User: The target is the uncharacterized protein y4oW from Sinorhizobium fredii: MRRESKQMTIFRSGDQPPGWCELTDFEFVDLTDQPLPIPLAAEKQRLLVTSGSCCVRSAEGAQVLSEGQFLDMDGANGPFTADAGEGAAQVLVFYGRWGNELGGCGVFKLGPDTPVPVRGDPVNYPKSTNFDSHYHDCDEYWVIIEGAGTVVVGSRSFEVEVGDCVAIGMGHHHDLSEVWSDVKGAYFETTLEGRKRFGHLWEHTHGPADVRPERV

The starting design is a 72-residue minibinder: MKLTEEQKELVLAIRKSGNIIAELTKEQFESISDKSEEIKEEFSEVSYDDDGKVYVYSHDFFYLVDKIFGIV

Computed backbone of the complex, before any changes:
């Protein structure tokens, strides 16, 4: 049963996310040395390794992935299985309806004492936040794997904890403004739109955001 | 133009680290950025600290380098 999110920006596995979201659900999966089937359950599906390393097997063969790497699970290559070999691993499976031209995806780590760069592109001005309040030419999703803190999306602030997914609509400035304990998160930048620029964008370097104001 | 094996290993290590910010030496950064006008333009405002280091956002650097040179 899916429950409707009470906070339009924050949802958890099994919630119904806001209608504009291309990400429709996600799931943490713990892997052992025993092969585990990973069912295909959505139009688009992506597996991201959030801890350890794993082997994903499909009709195309086997692919070894480590933390931060991902695999798009093409339905034509099913069925899929995954295992961690002699160790343990955790993966995050994303389900949804995103397009074919996407932004980046991976894992990020940030502690309360992580240094904020004071130099370098695009960081050559005074900073007041951890990710420098940037925007994208796509929607983005942050899933909190470890830790807790405060995120900002546009003019709004939200406390987040493990298992929360932050839905960040295209063009809305966002940042992890407070880190209360070491944060580990997954990021998934979905369909590129508008000018389709890749990566972090800042107004002082890249100009005004192409905001989608209804994606809140 | 192609990246050397050492340069590919550096970029992959940046991706694998999970750190938001990558630290590179001037030599590491310029040896890659000099191979592509697109990278040079995107990172045109970088500066070096007192120890000759440059700091870039890891995923911006990795994905642009991968886009241009096909690392993965």
């Amino acid at each position: 049963m899916r429950r409707e999110s009470k906070q339009m920006t924050i949802f958890r596995s099994g919630d119904q996310p806001p209608g504009w979201c291309e990400l429709t659900d996600f799931e943490f999966v713990d892997l052992t040395d025993q092969p585990l089937p990973i069912p295909l359950a959505a139009e688009k599906q992506r597996l991201l390794v959030t801890s350890g390393s794993c082997c994903v097997r499909s009709a195309e063969g086997a692919q070894v992935l480590s933390e931060g790497q991902f695999l798009d699970m093409d339905g034509a290559n099913g069925p899929f299985t995954a295992d961690a070999g002699e160790g343990a691993a955790q993966v995050l499976v994303f389900y949804g309806r995103w397009g074919n031209e996407l932004g980046g995806c991976g894992v990020f780590k940030l502690g309360p004492d992580t240094p904020v760069p004071v130099r370098g592109d695009p960081v050559n001005y005074p900073k007041s936040t951890n990710f420098d309040s940037h925007y994208h030419d796509c929607d983005e999703y942050w899933v909190i794997i470890e830790g807790a803190g405060t995120v900002v999306v546009g003019s709004r602030s939200f406390e987040v904890e493990v298992g929360d997914c932050v839905a960040i609509g295209m063009g809305h400035h966002h940042d992890l403004s407070e880190v209360w304990s070491d944060v580990k998160g997954a990021y998934f930048e979905t369909t590129l739109e508008g000018r389709k620029r890749f990566g972090h964008l800042w107004e002082h370097t890249h100009g005004p955001a192409d905001v989608r104001p209804e994606r809140v | 133009m192609k990246l050397t094996e050492e340069q590919k290993e550096l970029v992959l290590a940046i991706r694998k680290s999970g750190n938001i910010i990558a630290e590179l030496t001037k030599e590491q950064f310029e040896s890659i950025s000099d191979k592509s006008e697109e990278i040079k333009e995107e990172f045109s405002e970088v500066s070096y600290d007192d120890d000759g280091k440059v700091y870039v956002y890891s995923h911006d650097f990795f994905y642009l380098v991968d886009k241009i040179f096909g690392i993965v």

What is the site like?

Model: The target's strands offer aromatic side chains (Phe70, Phe108, Tyr187) and bare backbone at Gly103 and Gly104. Its loops add Pro117, Pro122, Phe131 and the stretch from Phe198 to Trp202. All structures and binding changes here come from computation, not measurement. The starting design, which has no reliable placement on the target, is the baseline until a candidate improves on it.

User: What do the binder mutations Gly18→Met, Val46→Asn, Asp49→Glu and Val56→Lys do?

Model: They give a predicted loss. Neither version docks convincingly, so contacts cannot explain it.

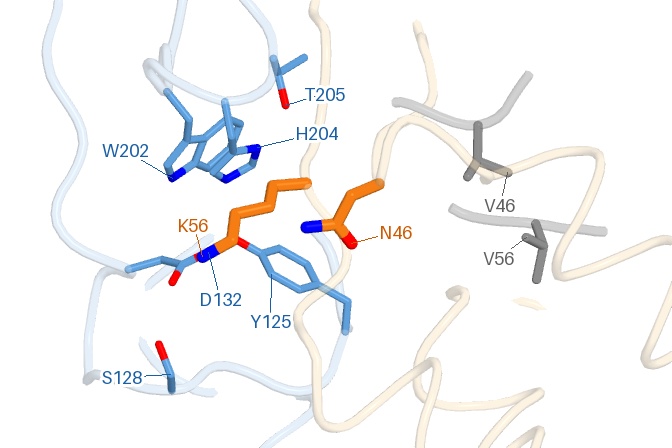
Val56→Lys and Val46→Asn near target Tyr125 and Trp202, with the old binder overlaid on the new pose, old side chains gray, new ones orange and target residues blue. Dashes in these pictures mark polar contacts in a single prediction; a bond that most other predictions lack is treated as absent in the text.

User: What about Phe43→Lys, Val46→Tyr and Tyr63→Trp?

Model: A large predicted gain makes this the baseline. The binder now has a defined position, with Trp63 against target Gly103, Gly104 and Phe198, and Tyr46 against target Asp121. Lys43 makes no lasting contact. Glycines plausibly leave room for a flat ring, though no mutation is isolated here.

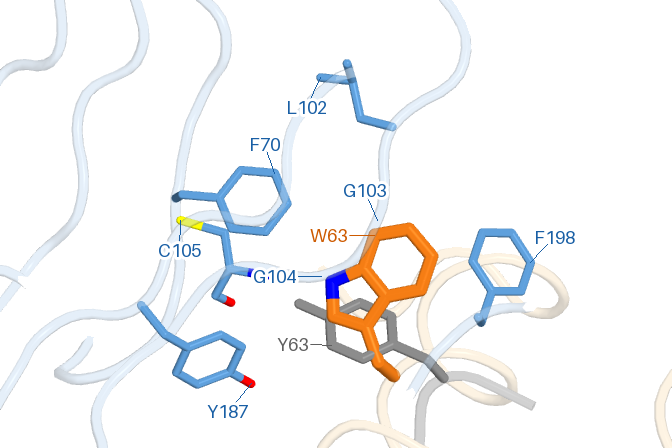
Tyr63→Trp beside target Gly103, Gly104 and Phe198.

User: And Glu38→Trp, Ser47→Ile, Tyr48→Asp and His59→Asn?

Model: The predicted loss is large, and the placement becomes unreliable. His59 rests on target Tyr187 and His200 in the baseline and hydrogen-bonds to the latter, while the other three only graze the target. Losing that ring may matter, but so may disturbing the binder's fold.

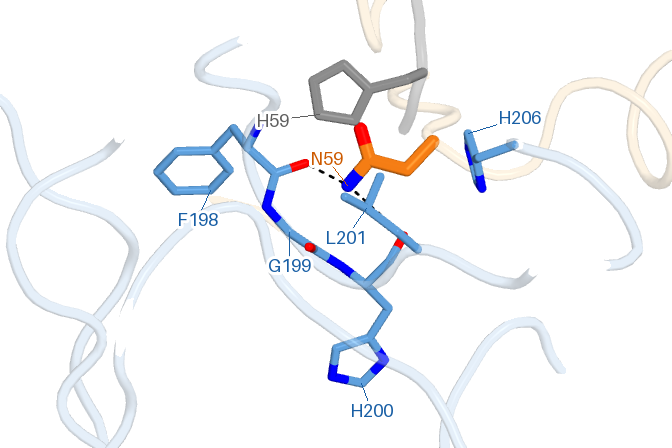
His59→Asn near target Phe198 and His200, with the old binder overlaid on the new pose.

User: What does Ile71→Val do alone?

Model: Predicted binding is essentially unchanged, so Ile71 stays. Either side chain just brushes target Gln69, which suggests that one carbon matters little here.

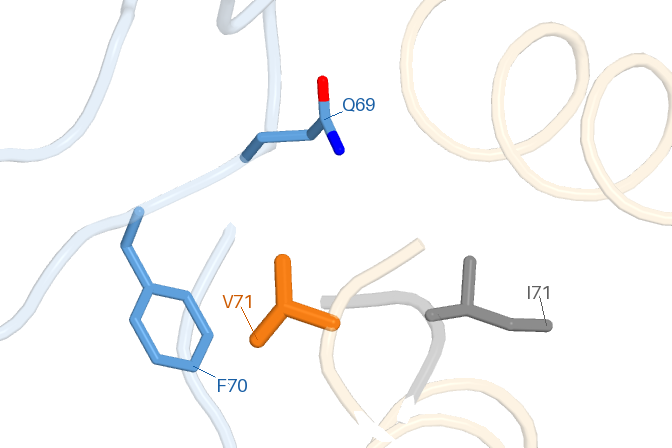
Ile71→Val beside target Gln69 and Phe70.

User: How do Glu42→Asp, Tyr46→Pro, Asp49→Glu and Tyr57→Phe fare?

Model: This candidate shows a predicted loss. The binder shifts, and its positions 42 and 49 lose their salt bridges to target Arg197 and Arg119 despite keeping their charge. Pro46, generally a poor fit for a strand, gives up target Asp121. Phe57 keeps target Trp202 but trades Asp121, Lys127 and His200 for Arg119 and Asp132. Any of these could contribute.

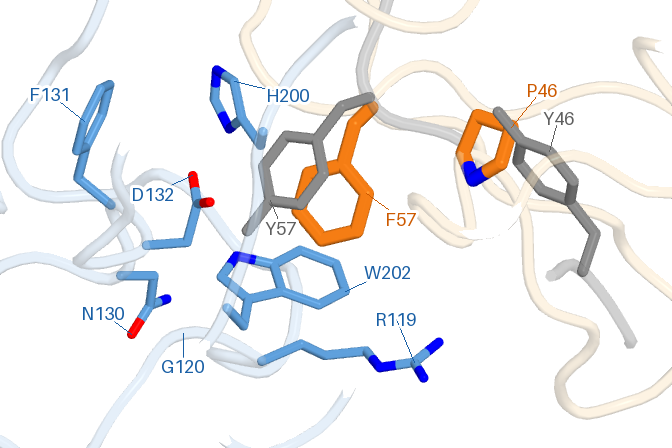
Tyr57→Phe and Tyr46→Pro with target Arg119, Asp132 and Trp202.

User: What happens with Arg15→Gln?

Model: It causes a large predicted loss by itself. Binder Arg15 hydrogen-bonds to the backbone of target Gly68 and Cys105, whereas glutamine leaves no dependable docking. Being shorter and neutral, it probably cannot span those backbone groups.

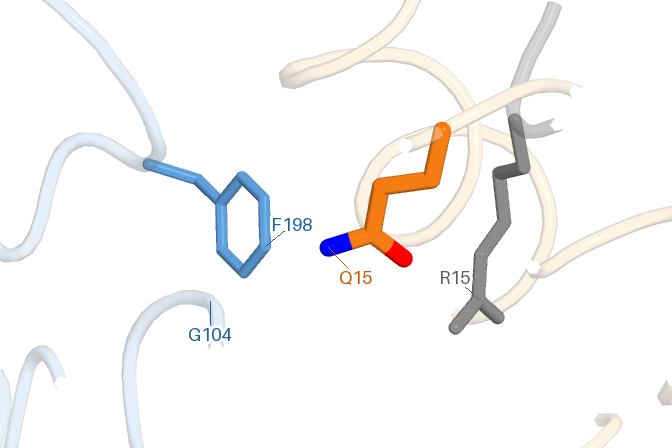
Arg15→Gln with target Gly104 and Phe198, the old binder overlaid on the new pose.

User: And Ser58→Met, Phe62→Leu, Trp63→Tyr and Ile71→Val?

Model: Together they bring a large predicted gain, and all carry forward. Binder positions 58 and 62 previously lack stable contacts, but Met58 now lies against target Phe108 and Leu62 skims Tyr187. Val71 settles on target Phe70. The restored Tyr63 keeps the target's two glycines while releasing Phe198. Better hydrophobic coverage of the aromatic strands is a likely explanation.

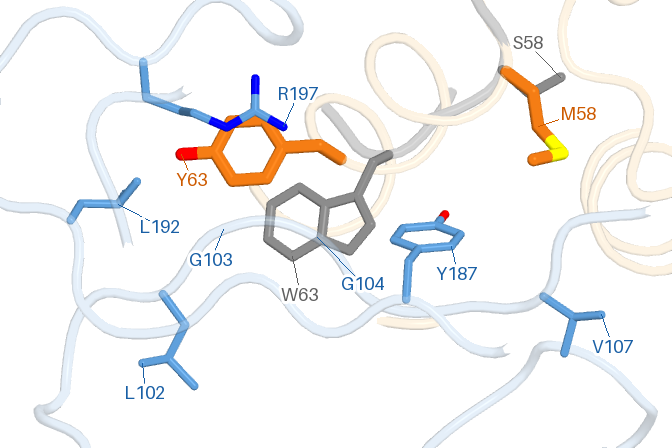
Trp63→Tyr and Ser58→Met with target Gly103, Gly104 and Tyr187.

User: What about Glu45→Ser, Asp49→Gln, Val56→Ile and Asp66→Leu?

Model: A large loss is predicted, with no trustworthy placement. The original residues touch the target lightly at most, so their contacts do not explain it.

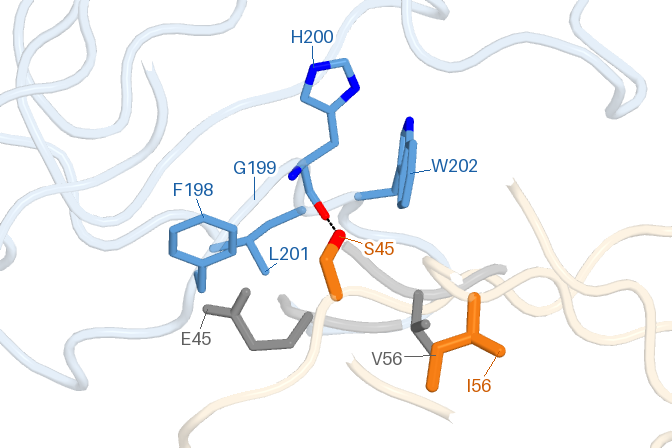
Glu45→Ser and Val56→Ile near target Phe198 and Trp202, with the old binder overlaid on the new pose.

User: How does His59→Val do?

Model: It yields a predicted gain and joins the baseline. Valine keeps histidine's contacts with target Tyr187 and His200, though not Phe131. Binder Ile20 also gains target Phe108, and binder Leu12 gains target Ser66. A compact nonpolar side chain may suit these rings better than histidine or the polar asparagine seen earlier.

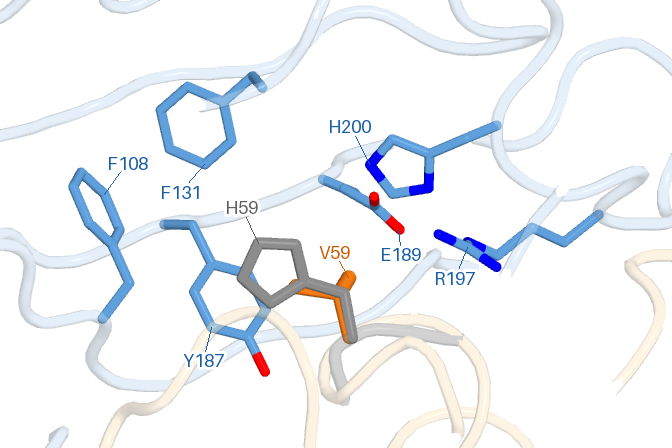
His59→Val among target Phe131, Tyr187 and His200.

User: And Ser17→Trp, Ile20→Phe and Glu45→Arg?

Model: The predicted gain is slight, but all three are kept. Where Glu45 only grazes target Gly120, Arg45 lies along Phe198 and hydrogen-bonds to the backbone of Phe198 and His200. Phe20 keeps target Phe131 and exchanges Phe108 for His200. Trp17, like serine, hardly meets target Lys109. Binder Asp60 loses its salt bridge to target Arg197, perhaps offsetting some benefit.

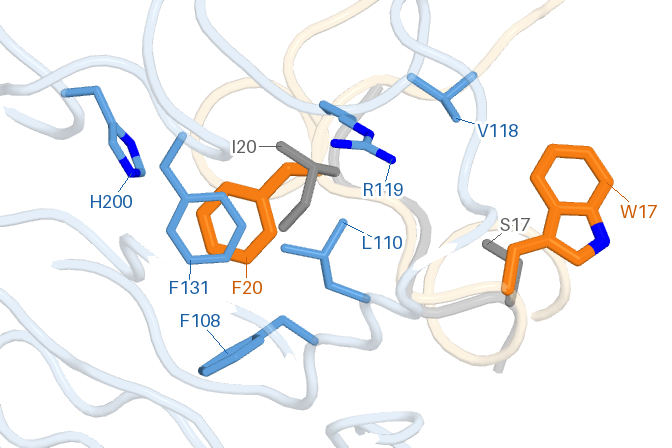
Ile20→Phe and Ser17→Trp with target Phe108, Phe131 and His200.

User: What comes of Asn19→Tyr?

Model: The prediction stays level, and Asn19 remains. Both residues only brush target Lys109. Elsewhere, new contacts with target Asp121 and Val123 may balance those lost at His200 and Phe198.

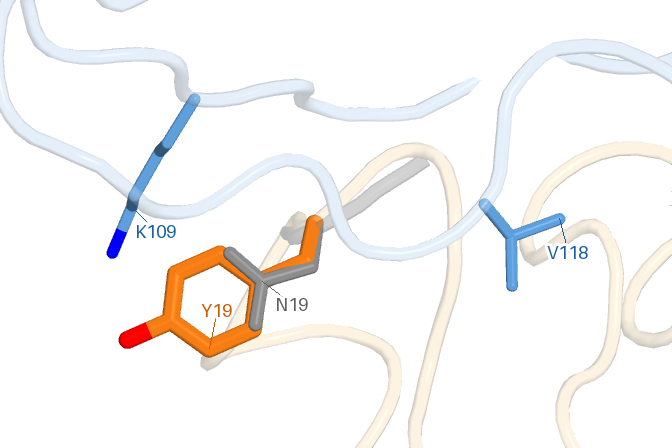
Asn19→Tyr near target Lys109 and Val118.

User: What about Gly18→Arg, Phe20→Ile and Asp60→Arg?

Model: They produce a large predicted loss and no credible docking. In the baseline, Gly18 makes a backbone-to-backbone hydrogen bond with target Lys109, and Asp60 hydrogen-bonds to both the backbone and side chain of target His200. Bulky, positive arginine could disrupt either arrangement. Isoleucine is less suspect, since earlier baselines carry it at position 20.

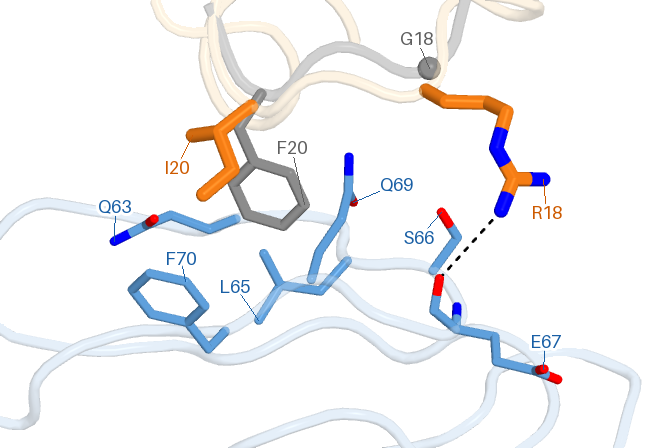
Phe20→Ile and Gly18→Arg near target Glu67 and Gln69, with the old binder overlaid on the new pose.

User: And Tyr57→Ile, Asp60→Asn and Val72→Met?

Model: This candidate suffers a large predicted loss, and its placement is uncertain. Binder Tyr57 normally sits against target Pro122, His200 and Trp202, a surface isoleucine may cover poorly. Asn60 removes a charge that may strengthen the bonds to target His200. Val72 bonds to target Gln69 through its backbone, so its side chain's role is unclear.

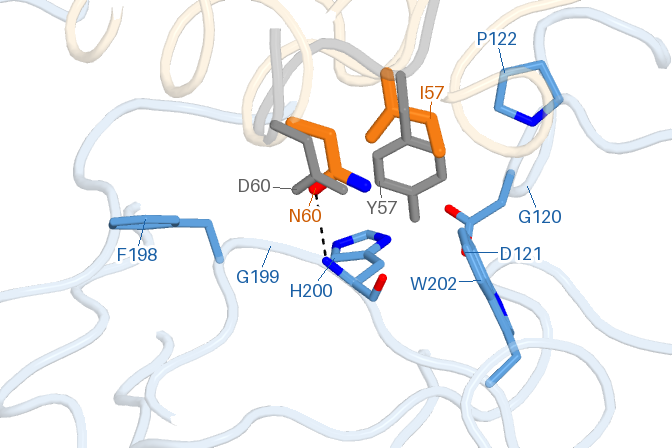
Tyr57→Ile and Asp60→Asn with target Pro122, His200 and Trp202.

User: How about Ile21→Asn, Ser44→Phe, Arg45→Thr and Tyr63→Met?

Model: The result is a predicted loss. Asn21 trades target Pro117 for a hydrogen bond to Gly120, and Phe44 presses more closely on target Pro122, Val123 and Thr205. However, Thr45 loses arginine's bonds to the target backbone, and Met63 loses tyrosine's bond to the backbone of target Leu102. Those bonds may outweigh the added packing.

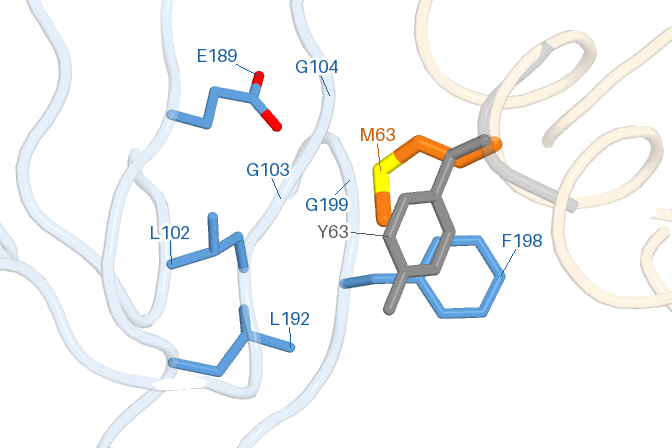
Tyr63→Met beside target Leu102, Gly103 and Phe198.

User: What do Lys16→Asn, Ile21→Phe, Tyr57→Leu and Val72→Tyr do?

Model: They lead to a large predicted loss, without a reliable pose. Baseline contacts at stake include Lys16's backbone bond to target Lys109 and Ile21's contact with target Pro117. Removing the ring at binder position 57 is again a suspect, although position 72 also changes both times.

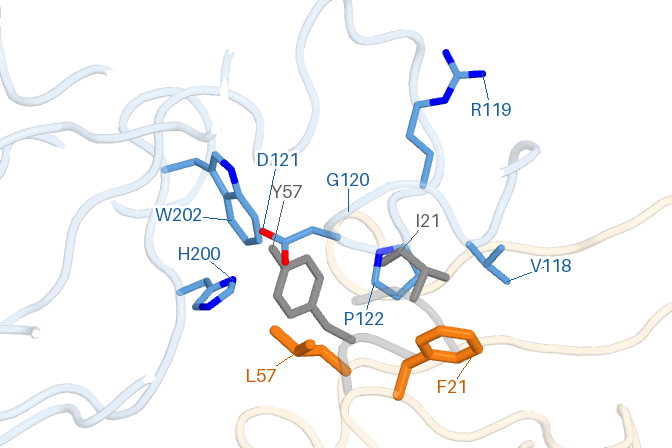
Tyr57→Leu and Ile21→Phe with target Pro122, His200 and Trp202.

User: And Ile21→Thr alone?

Model: No appreciable change is predicted, so Ile21 stays. Threonine loosens the contact with target Pro117, while binder Ser44 and Ser47 pick up target Pro122. Close packing on Pro117 therefore seems dispensable.

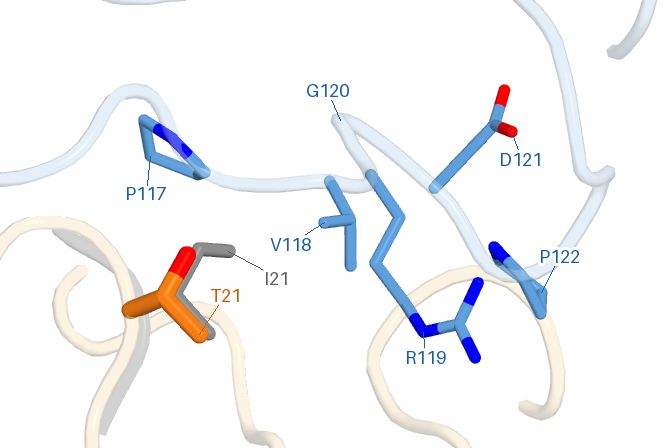
Ile21→Thr near target Pro117, Arg119 and Pro122.

User: What about Leu12→His, Phe20→Glu and Asp60→Met?

Model: A large predicted loss follows, and the binder finds no clear position. Leu12 ordinarily rests on target Gln69, and Phe20 on target Phe131 and His200. Putting a charge against those rings while removing Asp60's hydrogen bonds plausibly mismatches both patches.

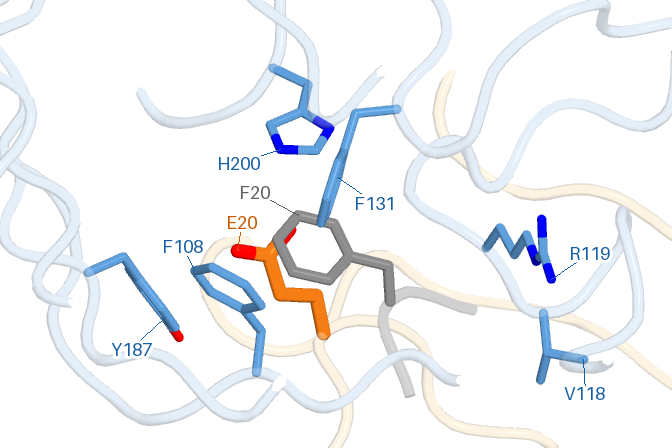
Phe20→Glu among target Phe108, Phe131 and His200.

User: And Phe20→Asp, Arg45→Thr and Val56→Ile?

Model: Here the prediction is a loss. The binder shifts, and Asp20 leaves target Phe131 and His200 for Val107, Phe108 and Tyr187. Thr45 again loses arginine's backbone bonds, while position 56 stays out of steady contact. Binder Leu12 and Arg15 also lose their packing against target Gln69, so the new contacts apparently fail to repay the old.

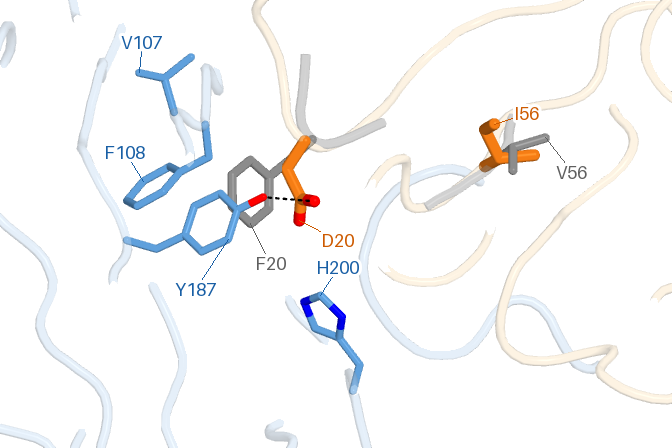
Phe20→Asp and Val56→Ile with target Val107, Phe108 and Tyr187, the old binder overlaid on the new pose.

User: Which design comes out best?

Model: It is the baseline completed by Ser17→Trp, Ile20→Phe and Glu45→Arg: MKLTEEQKELVLAIRKWGNFIAELTKEQFESISDKSEEIKEEKSRYSYDDDGKVYVYMVDFLYLVDKIFGVV

It also carries Phe43→Lys, Val46→Tyr, Ser58→Met, His59→Val, Phe62→Leu and Ile71→Val. Its interface is confidently modelled, and its predicted gain over the start is large.

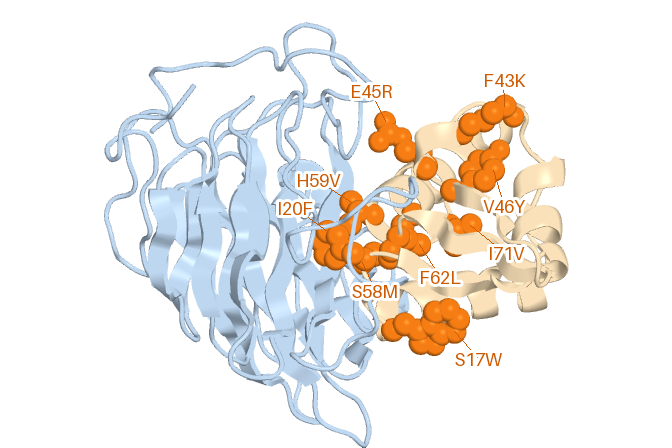
The whole final complex, with the target pale blue, the binder pale orange and side chains that differ from the start as orange spheres.

User: What does this target want from a binder?

Model: The predictions favor a helix with nonpolar side chains against the target's rings: Met58 on target Phe108 and Tyr187, compact Val59 on Tyr187 and His200, and Leu64 on Phe198. Around these they favor binder aromatics, with Phe20 by target Phe131, Tyr57 by Pro122 and Trp202, and tyrosine or tryptophan at 63 over Gly103.

They also favor specific polar partners: binder Arg15 near target Gly68, Asp60 bonding to target His200, Arg45 reaching that same loop's backbone, and Gly18 pairing with target Lys109. Single mutations support Arg15 and Val59, while the rest are inferred from contacts and grouped mutations.

The changes to avoid, on the same predictions, are glutamine at binder position 15, an acid at 20, threonine at 45, an aliphatic residue at 57, and replacing Asp60. Positions 19, 21 and 71 appear more forgiving, at least for the single mutations tried.